User: How does this starting nanobody sit on its target, an ATP-cone domain-containing protein from Clostridium?

Target: MNVIKKDGSIQNLNIEKIQTSIINASNDINFSLNSSDIKDISNEIITVLNKIRKDNTSTYELVGITIKSLIKLGFRDIAKSYFSHNLI

Starting binder: QVQLQESGGGLVQPGGSLRLSCAASGRNFSGDPMSWFRQAPGKEREFVAVAIDSEGTTFYADSVQGRFTVSRDDAKNTVYLQMNSLKPEDTAVYYCAIINMDSGEPGGIYWGQGTQVTVSA

Here is the predicted structure of the unmutated complex.
Amino acid sequence: MNVIKKDGSIQNLNIEKIQTSIINASNDINFSLNSSDIKDISNEIITVLNKIRKDNTSTYELVGITIKSLIKLGFRDIAKSYFSHNLI
Amino acid sequence: QVQLQESGGGLVQPGGSLRLSCAASGRNFSGDPMSWFRQAPGKEREFVAVAIDSEGTTFYADSVQGRFTVSRDDAKNTVYLQMNSLKPEDTAVYYCAIINMDSGEPGGIYWGQGTQVTVSA
């Protein structure tokens, strides 16, 4: 799976970078995600990506998927923090 | 071809109100996050508000919480920003932004051209 970055360059998908961004968003609101929560969120993101069945995705599409995954799993405050810092 | 058109900006006194609109065309954005950002002179573009979905899920920047209300009309493919109790620090160009969640093309973000809001005595 390739990711089209904001500048148009292409990188391989790295789920660990997404996990780090989620953890940072959680820490910004003084909430500590445990490893089970991080795994559940990551699995939801990957499940959504696999339904799309694309060779490529974009940074912006990943932000949208991540936000909706966080909301679905009950992490609404983290979703707000994530949106505030990761869209631009 | 997707186009976003903002309207409703202008000059207003402190404490006043404005309502911004962003009409989208080219595809249906029902279910996609529709958002507002702003950029003041000499500053980076910052998040203001987002209507995440068609079911009323919204988030606001702390600086506008309680004063601004984001809403959407999916039948009109339009997002709104009601701005009340405006302050001079709200002076900025306001941009709408819609995240493309449709997999028909490599996803991106669509930006409008912006509408100026000036809050001055």

Reply: The structures are computed, so every binding effect is a prediction rather than a measurement. Numbering is sequential along each chain, not by an antibody scheme.

The binder covers a largely helical face. Its S35, F37, F47, V50 and I99 surround target F83, while its I109 and W111 reach target L87 and I88, respectively. In CDR2, F59 lies against target I71, A79 and K80, and framework D62 forms a salt bridge with that lysine. In CDR3, M101 rests on target G64 and I65, and the G107 backbone hydrogen-bonds to target S58.

Each trial makes substitutions in the best binder so far, called the parent.

User: Does the S103A/G108R variant retain less affinity than the starting design?

Reply: Yes, it is predicted to retain far less. These CDR3 residues originally just graze the target, S103 at E61 and G108 at S58 and Y60. The variant has no reliable pose, so contacts cannot explain the loss. The starting design remains the parent.

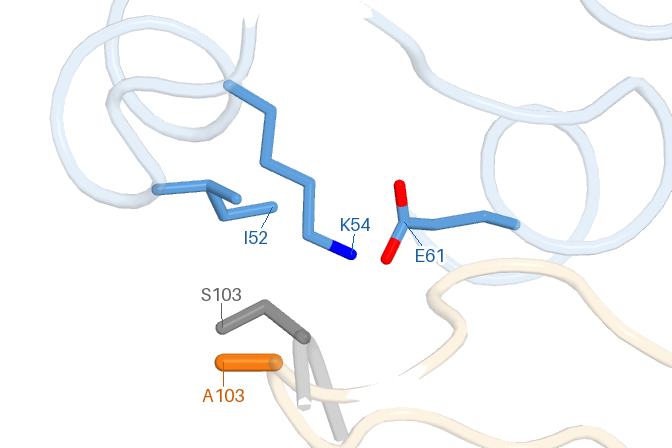
S103A is overlaid on the parent's pose, with the old side chain gray, the new one orange, and target I52, K54 and E61 blue. In every panel, a dashed line is a polar contact in that particular model; the text follows the consensus of the predictions, so the two can differ.

User: Would D102G strengthen the binder's grip?

Reply: Yes, it strengthens predicted binding. In CDR3, aspartate only brushes target E61, whereas glycine makes a backbone hydrogen bond to it. Removing a negative charge near glutamate, or freeing the backbone, may help. Although binder I99 loses contact with target F83, D102G is carried forward.

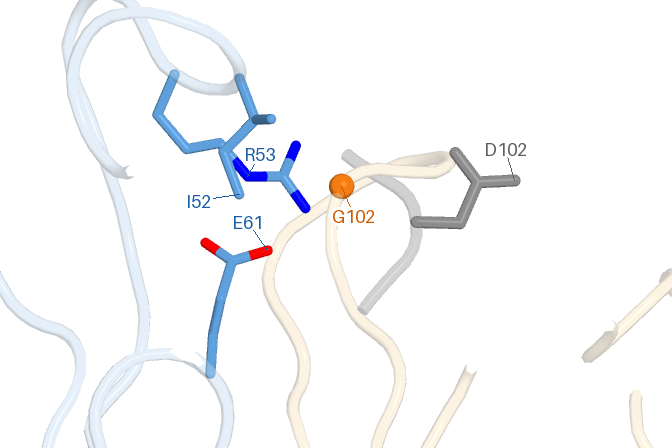
D102G is shown with target I52, R53 and E61.

User: What is the verdict on G102L/G108Y: help, hindrance or neither?

Reply: A large hindrance, by prediction. In the parent, G102 hydrogen-bonds to target E61 and G108 skims target S58 and Y60. Two bulky replacements may crowd the loop, but the variant cannot be placed confidently enough to tell. Neither is kept.

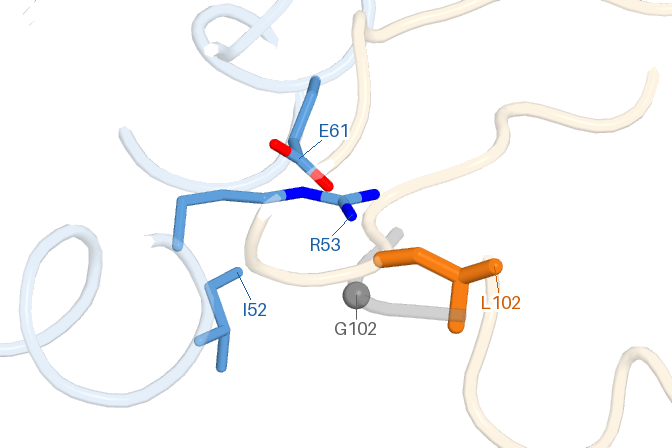
G102L is overlaid on the parent's pose beside target I52, R53 and E61.

User: Does G102D/I109Y push affinity up or down?

Reply: Down, and far down in the prediction. The parent's G102 bonds to target E61 and its I109 nestles against target Y60 and L87; the variant lacks a dependable pose. It differs from the starting design only by I109Y, suggesting that tyrosine fits this hydrophobic site poorly. The parent stands.

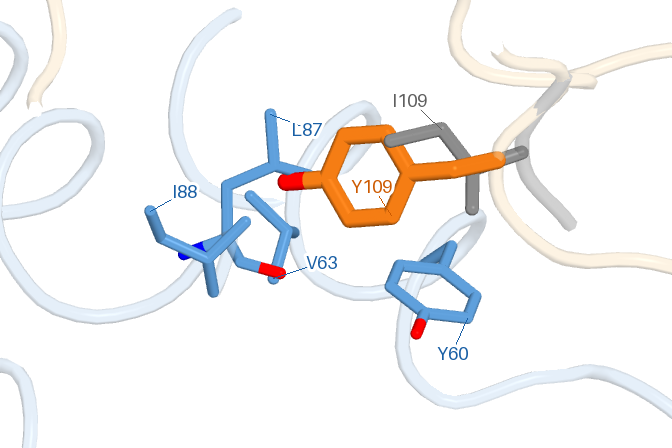
I109Y is overlaid on the parent's pose near target Y60, V63, L87 and I88.

User: Is M101A worse at binding than the parent?

Reply: Yes, it is predicted to be worse. Methionine stretches across target G64, I65 and K68, while alanine reaches only G64. A long, flexible side chain probably covers the helix surface exposed around that glycine better, and M101 stays.

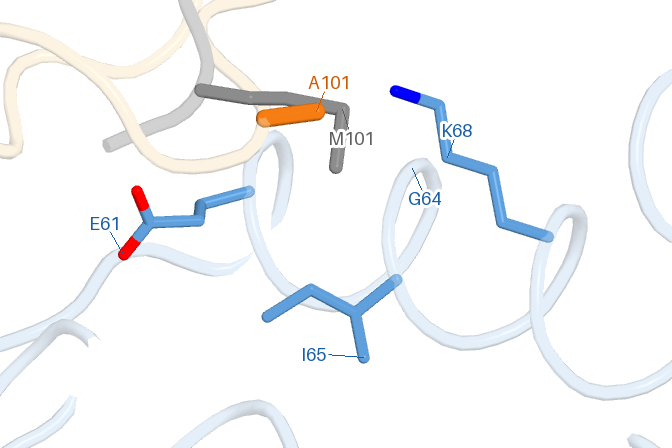
M101A is shown with target E61, G64, I65 and K68.

User: Does F59Y make this a weaker binder?

Reply: Yes, weaker as modelled. Both rings lie against target I71, R76, A79 and K80, so the contacts do not explain the difference. The added hydroxyl may be costly to shield from water. The parent keeps F59.

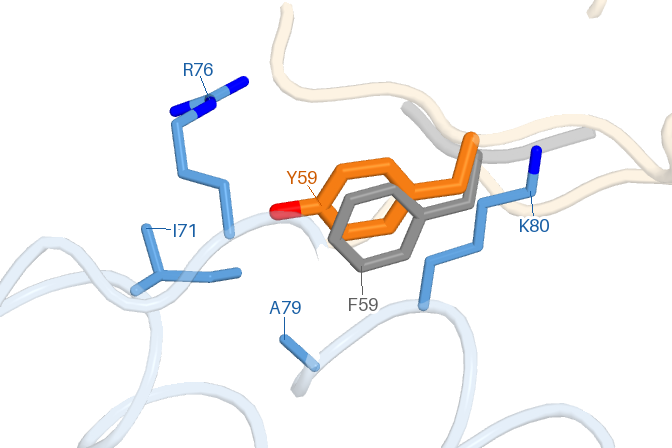
F59Y is shown with target I71, R76, A79 and K80.

User: Does F59Y/S103E retain less affinity than the parent?

Reply: Yes, far less is predicted. Binder Y59 gains a hydrogen bond to the backbone of target R76 but loses target A79. Binder position 103 scarcely meets target R53 with either side chain. Since F59Y alone costs less, S103E appears to add a penalty, without a clear cause in its contacts. The pair is dropped.

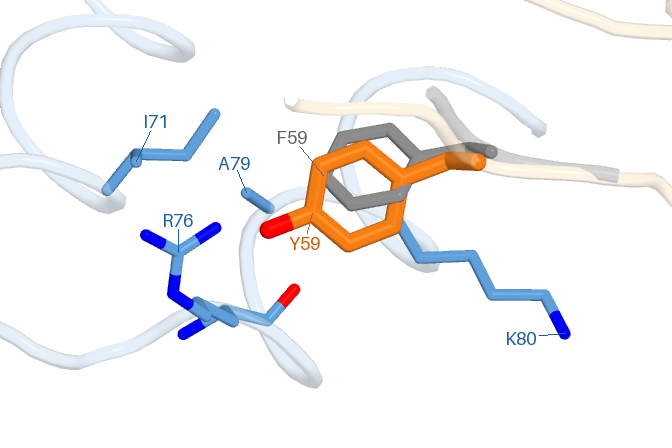
F59Y from this pair is shown with target I71, R76, A79 and K80.

User: Would F59W/I99P strengthen the grip?

Reply: No, it greatly weakens the predicted grip. Tryptophan exchanges target I71 and R76 for I67 and F83, while proline gives up target L87 and merely grazes target Y60. The pose shifts, separating binder I52 from target K68 and binder P106 from target N56. Either the larger ring or the constrained backbone could be responsible, and neither is kept.

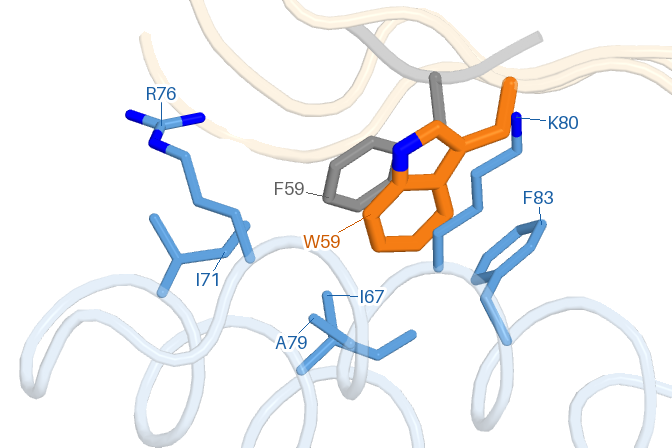
F59W is shown with target I67, I71, R76, A79, K80 and F83.

User: Is S35T/I109E a help, a hindrance or neither?

Reply: A major predicted hindrance. The parent's S35, in CDR1, meets target F83, and its I109 meets target Y60 and L87. No trustworthy pose emerges for the variant. Burying glutamate among hydrophobic groups is plausibly costly, though threonine's extra methyl could also interfere. The parent is unchanged.

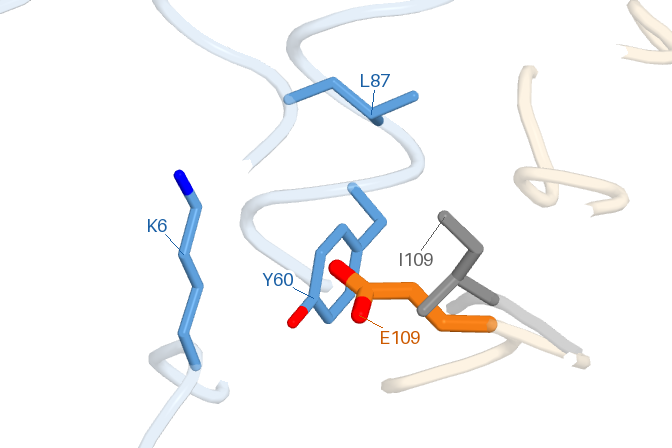
I109E is overlaid on the parent's pose near target K6, Y60 and L87.

User: Which way does I99L/I109L move affinity?

Reply: Up, according to the prediction. Binder L99 keeps target L87 and adds target Y60, while position 109 holds both as before. Framework F37 also picks up target F83. Moving the side-chain branch points may improve the fit while preserving hydrophobicity. The pair enters the parent, with the credit undivided.

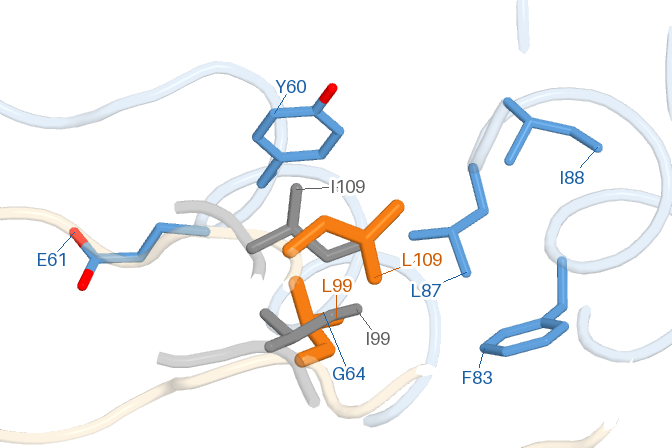
I99L/I109L is shown with target Y60, E61, G64, F83, L87 and I88.

User: Is L99Y/G107H worse at binding than this parent?

Reply: Yes, its computed binding is far worse. The parent's L99 sits against target Y60 and L87, and its G107 backbone bonds to target S58 and E61. Rings may be too large for these close approaches, though the variant's pose is too uncertain to show it. Both are discarded.

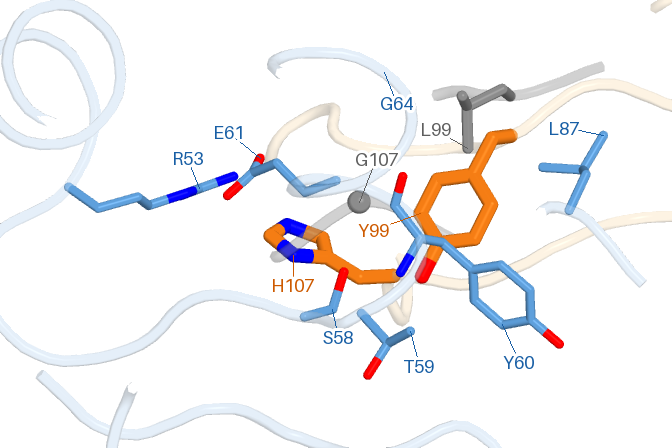
L99Y/G107H is overlaid on the parent's pose near target residues including S58, Y60, E61 and L87.

User: Does G108N make the binder weaker?

Reply: Not weaker; it is predicted to be stronger. Glycine and asparagine both make only glancing contact with target Y60, so the contacts leave the gain unexplained. An effect on the shape of CDR3 is possible. G108N joins the parent.

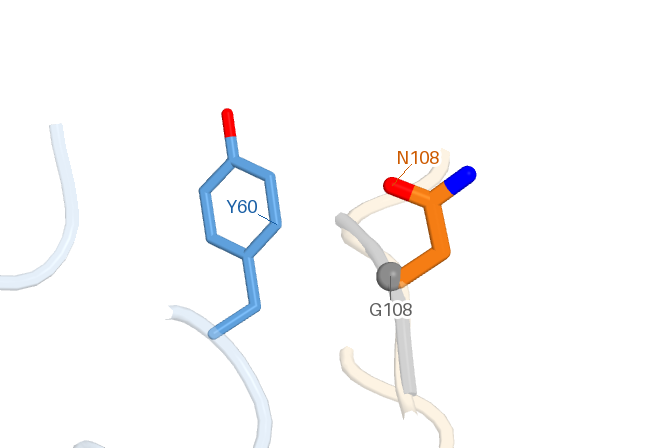
G108N is shown beside target Y60.

User: Does T58D/G102P retain less affinity than the parent?

Reply: No, predicted affinity is about the same. Binder position 58, in CDR2, keeps its backbone bond to target R76. At 102, proline preserves the backbone bond to target R53 but loses the one to target E61, and binder G104 loses its bond to R53. Those lost bonds seem dispensable here, unless the substitutions offset each other. The parent stays.

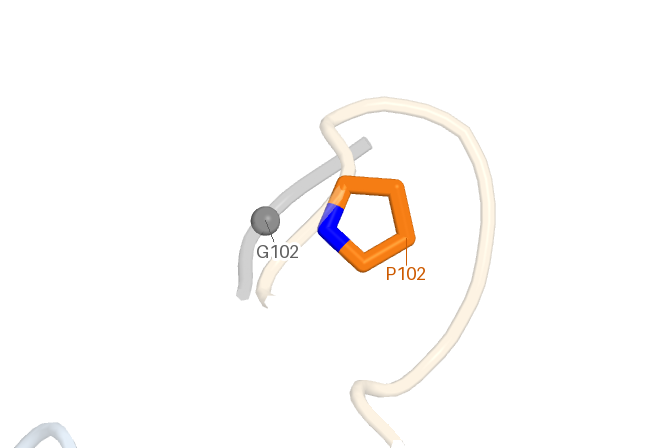
G102P is shown with the parent overlaid on the variant's pose.

User: Would V50G/L109I strengthen the hold on the target?

Reply: Yes, modelled binding strengthens. In CDR2, glycine gives up valine's contact with target F83, while the restored I109 still meets target Y60 and L87. Binder L99 gains target V63, and binder W111 gains target L87. The hydrophobic cluster may settle more closely, though neither substitution is isolated. This becomes the parent.

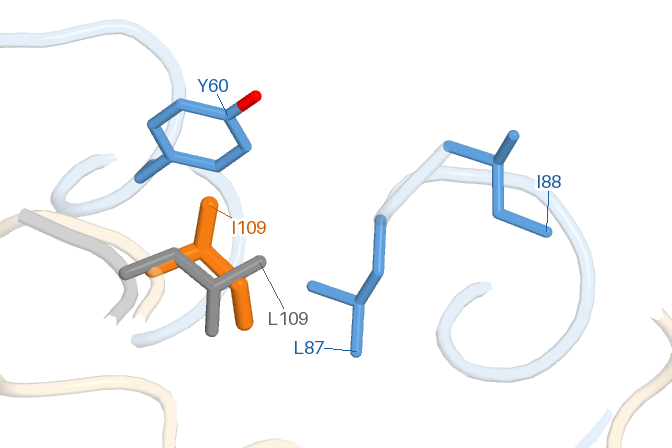
L109I is shown with target Y60, L87 and I88.

User: What is the verdict on I52W for binding?

Reply: A severe hindrance is predicted. Binder I52, in CDR2, rests against target F83, and the tryptophan variant has no convincing placement. The space probably suits a compact aliphatic group better than a broad double ring. I52 is retained.

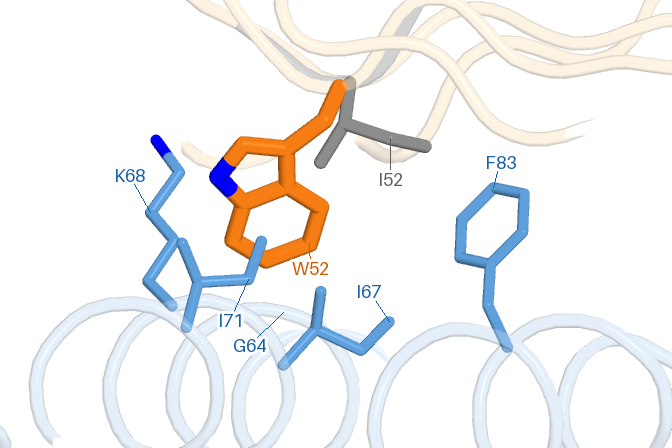
I52W is overlaid on the parent's pose near target G64, I67, K68, I71 and F83.

User: Does E105M/G107S push affinity up or down?

Reply: Sharply down, as computed. Binder position 105 keeps its backbone bond to target R53. At 107, serine keeps the backbone bond to target S58 and still hydrogen-bonds to target E61, though no longer through its backbone. Binder M101 gains target K68, but binder P106 loses target N56, T57 and S58. Lifting the loop off that strand may explain the drop, and the pair is rejected.

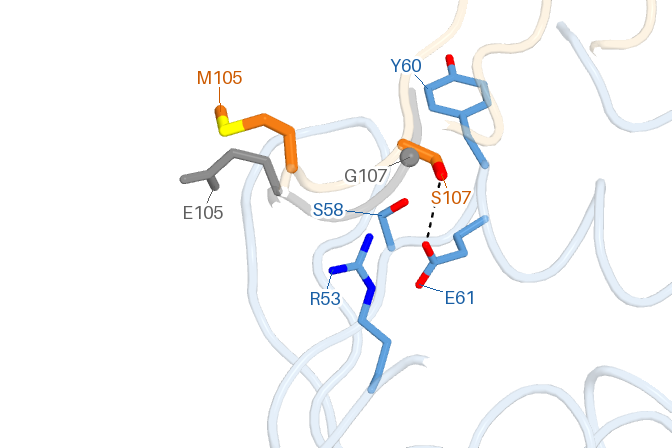
E105M/G107S is shown with target R53, S58, Y60 and E61.

User: Is G102N/G107R worse at binding than the parent?

Reply: Yes, far worse in the prediction. Neither new residue holds a stable contact, whereas the parent's G102 brushes target R53 and E61 and its G107 bonds to target S58 and E61. Binder E105 also loses its bond to target R53, and binder P106 trades target N56 and T57 for I4. The larger side chains may dislodge the loop. Both glycines stay.

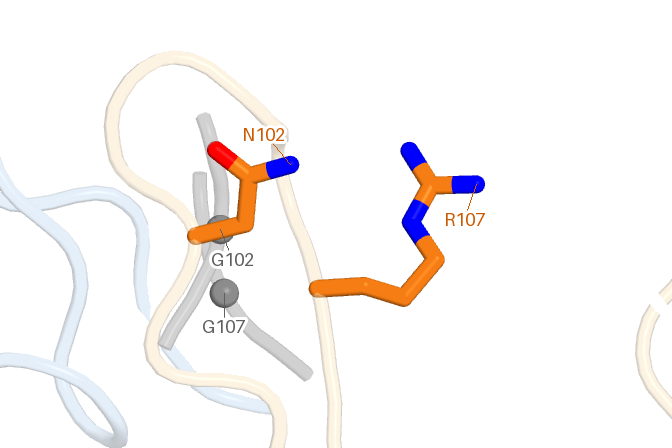
G102N/G107R is shown with the parent overlaid on the variant's pose.

User: Does G31I/G104N make this a weaker binder?

Reply: Yes, it is expected to be much weaker. In CDR1, position 31 goes from grazing target K68 to making a backbone bond with it, and binder position 104 keeps its backbone bond to target R53. Binder M101 also gains target K68. However, binder G107 loses its bond to target E61 and binder W111 loses target L87, which may outweigh those gains. The parent is kept.

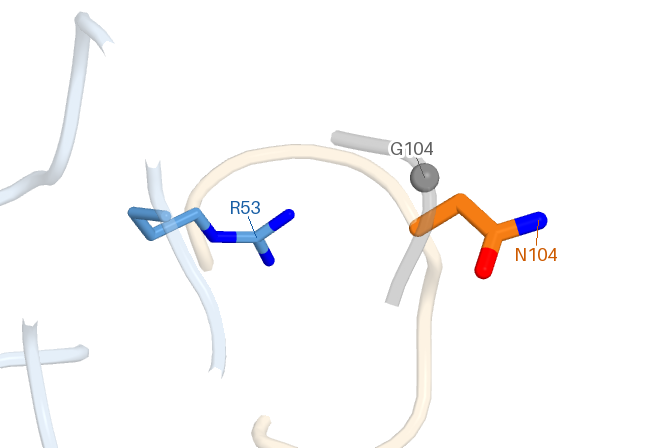
G104N is shown beside target R53.

User: Does T57D/P106W retain less affinity than the parent?

Reply: Yes, it has far less predicted affinity. In CDR2, D57 turns faint contacts into packing against target I71 and a salt bridge with target R76. Binder W106 keeps target N56 and T57 but exchanges S58 for I4. Backbone bonds vanish from binder S103 and G104 to target R53, and from binder G107 to target E61. Disturbing CDR3 seems to cost more than the salt bridge returns, and neither substitution is kept.

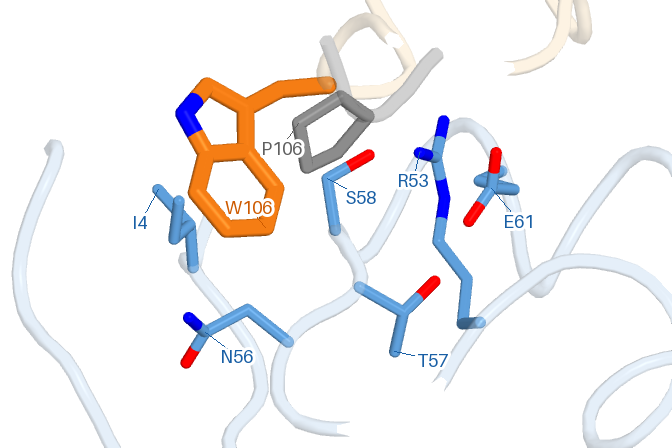
P106W is shown with target I4, R53, N56, T57, S58 and E61.

User: Which design is best overall?

Reply: The one carrying V50G/I99L/D102G/G108N, with position 109 back at its original isoleucine. It is predicted to bind far better than the starting design, and its interface is modelled with confidence.

Final binder: QVQLQESGGGLVQPGGSLRLSCAASGRNFSGDPMSWFRQAPGKEREFVAGAIDSEGTTFYADSVQGRFTVSRDDAKNTVYLQMNSLKPEDTAVYYCAILNMGSGEPGNIYWGQGTQVTVSA

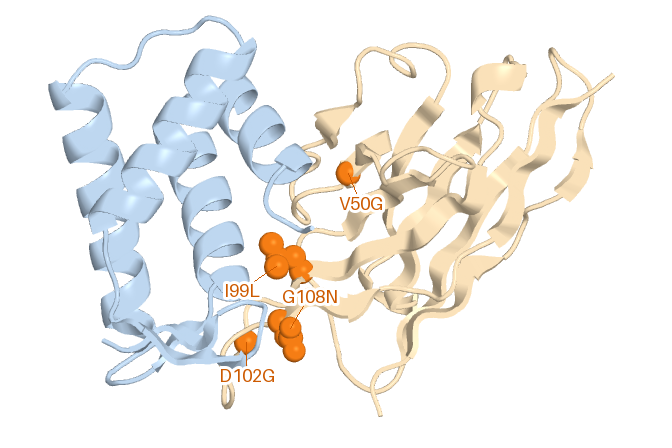
The final complex shows the target in pale blue and the binder in pale orange, with side chains that differ from the start as orange spheres.

User: What does this target want from a binder?

Reply: The predictions favor closely fitted, mostly hydrophobic cover for target Y60, V63, F83, L87 and I88. Medium aliphatic side chains at binder 52, 99 and 109 supply it, supported by P33, S35 and framework F37, F47 and W111. At binder 59, phenylalanine is preferred over tyrosine against target I71, A79 and K80, with binder D62 pairing with the lysine. At binder 101, methionine is preferred over alanine across target G64 and I65.

They also favor a CDR3 that binds through its backbone: residues 103 to 105 bond to target R53, P106 lies along the target strand, and G107 bonds to target S58 and E61. Glycine improves on aspartate at binder 102, and asparagine improves on glycine at 108.

The predictions argue against tryptophan at binder 52 and tyrosine at 109. Negative charge at 109 and replacements of P106 or G107 also look unfavorable, although that evidence comes only from paired substitutions. An added hydrogen bond or salt bridge is a poor predicted trade when the surrounding packing and backbone bonds give way.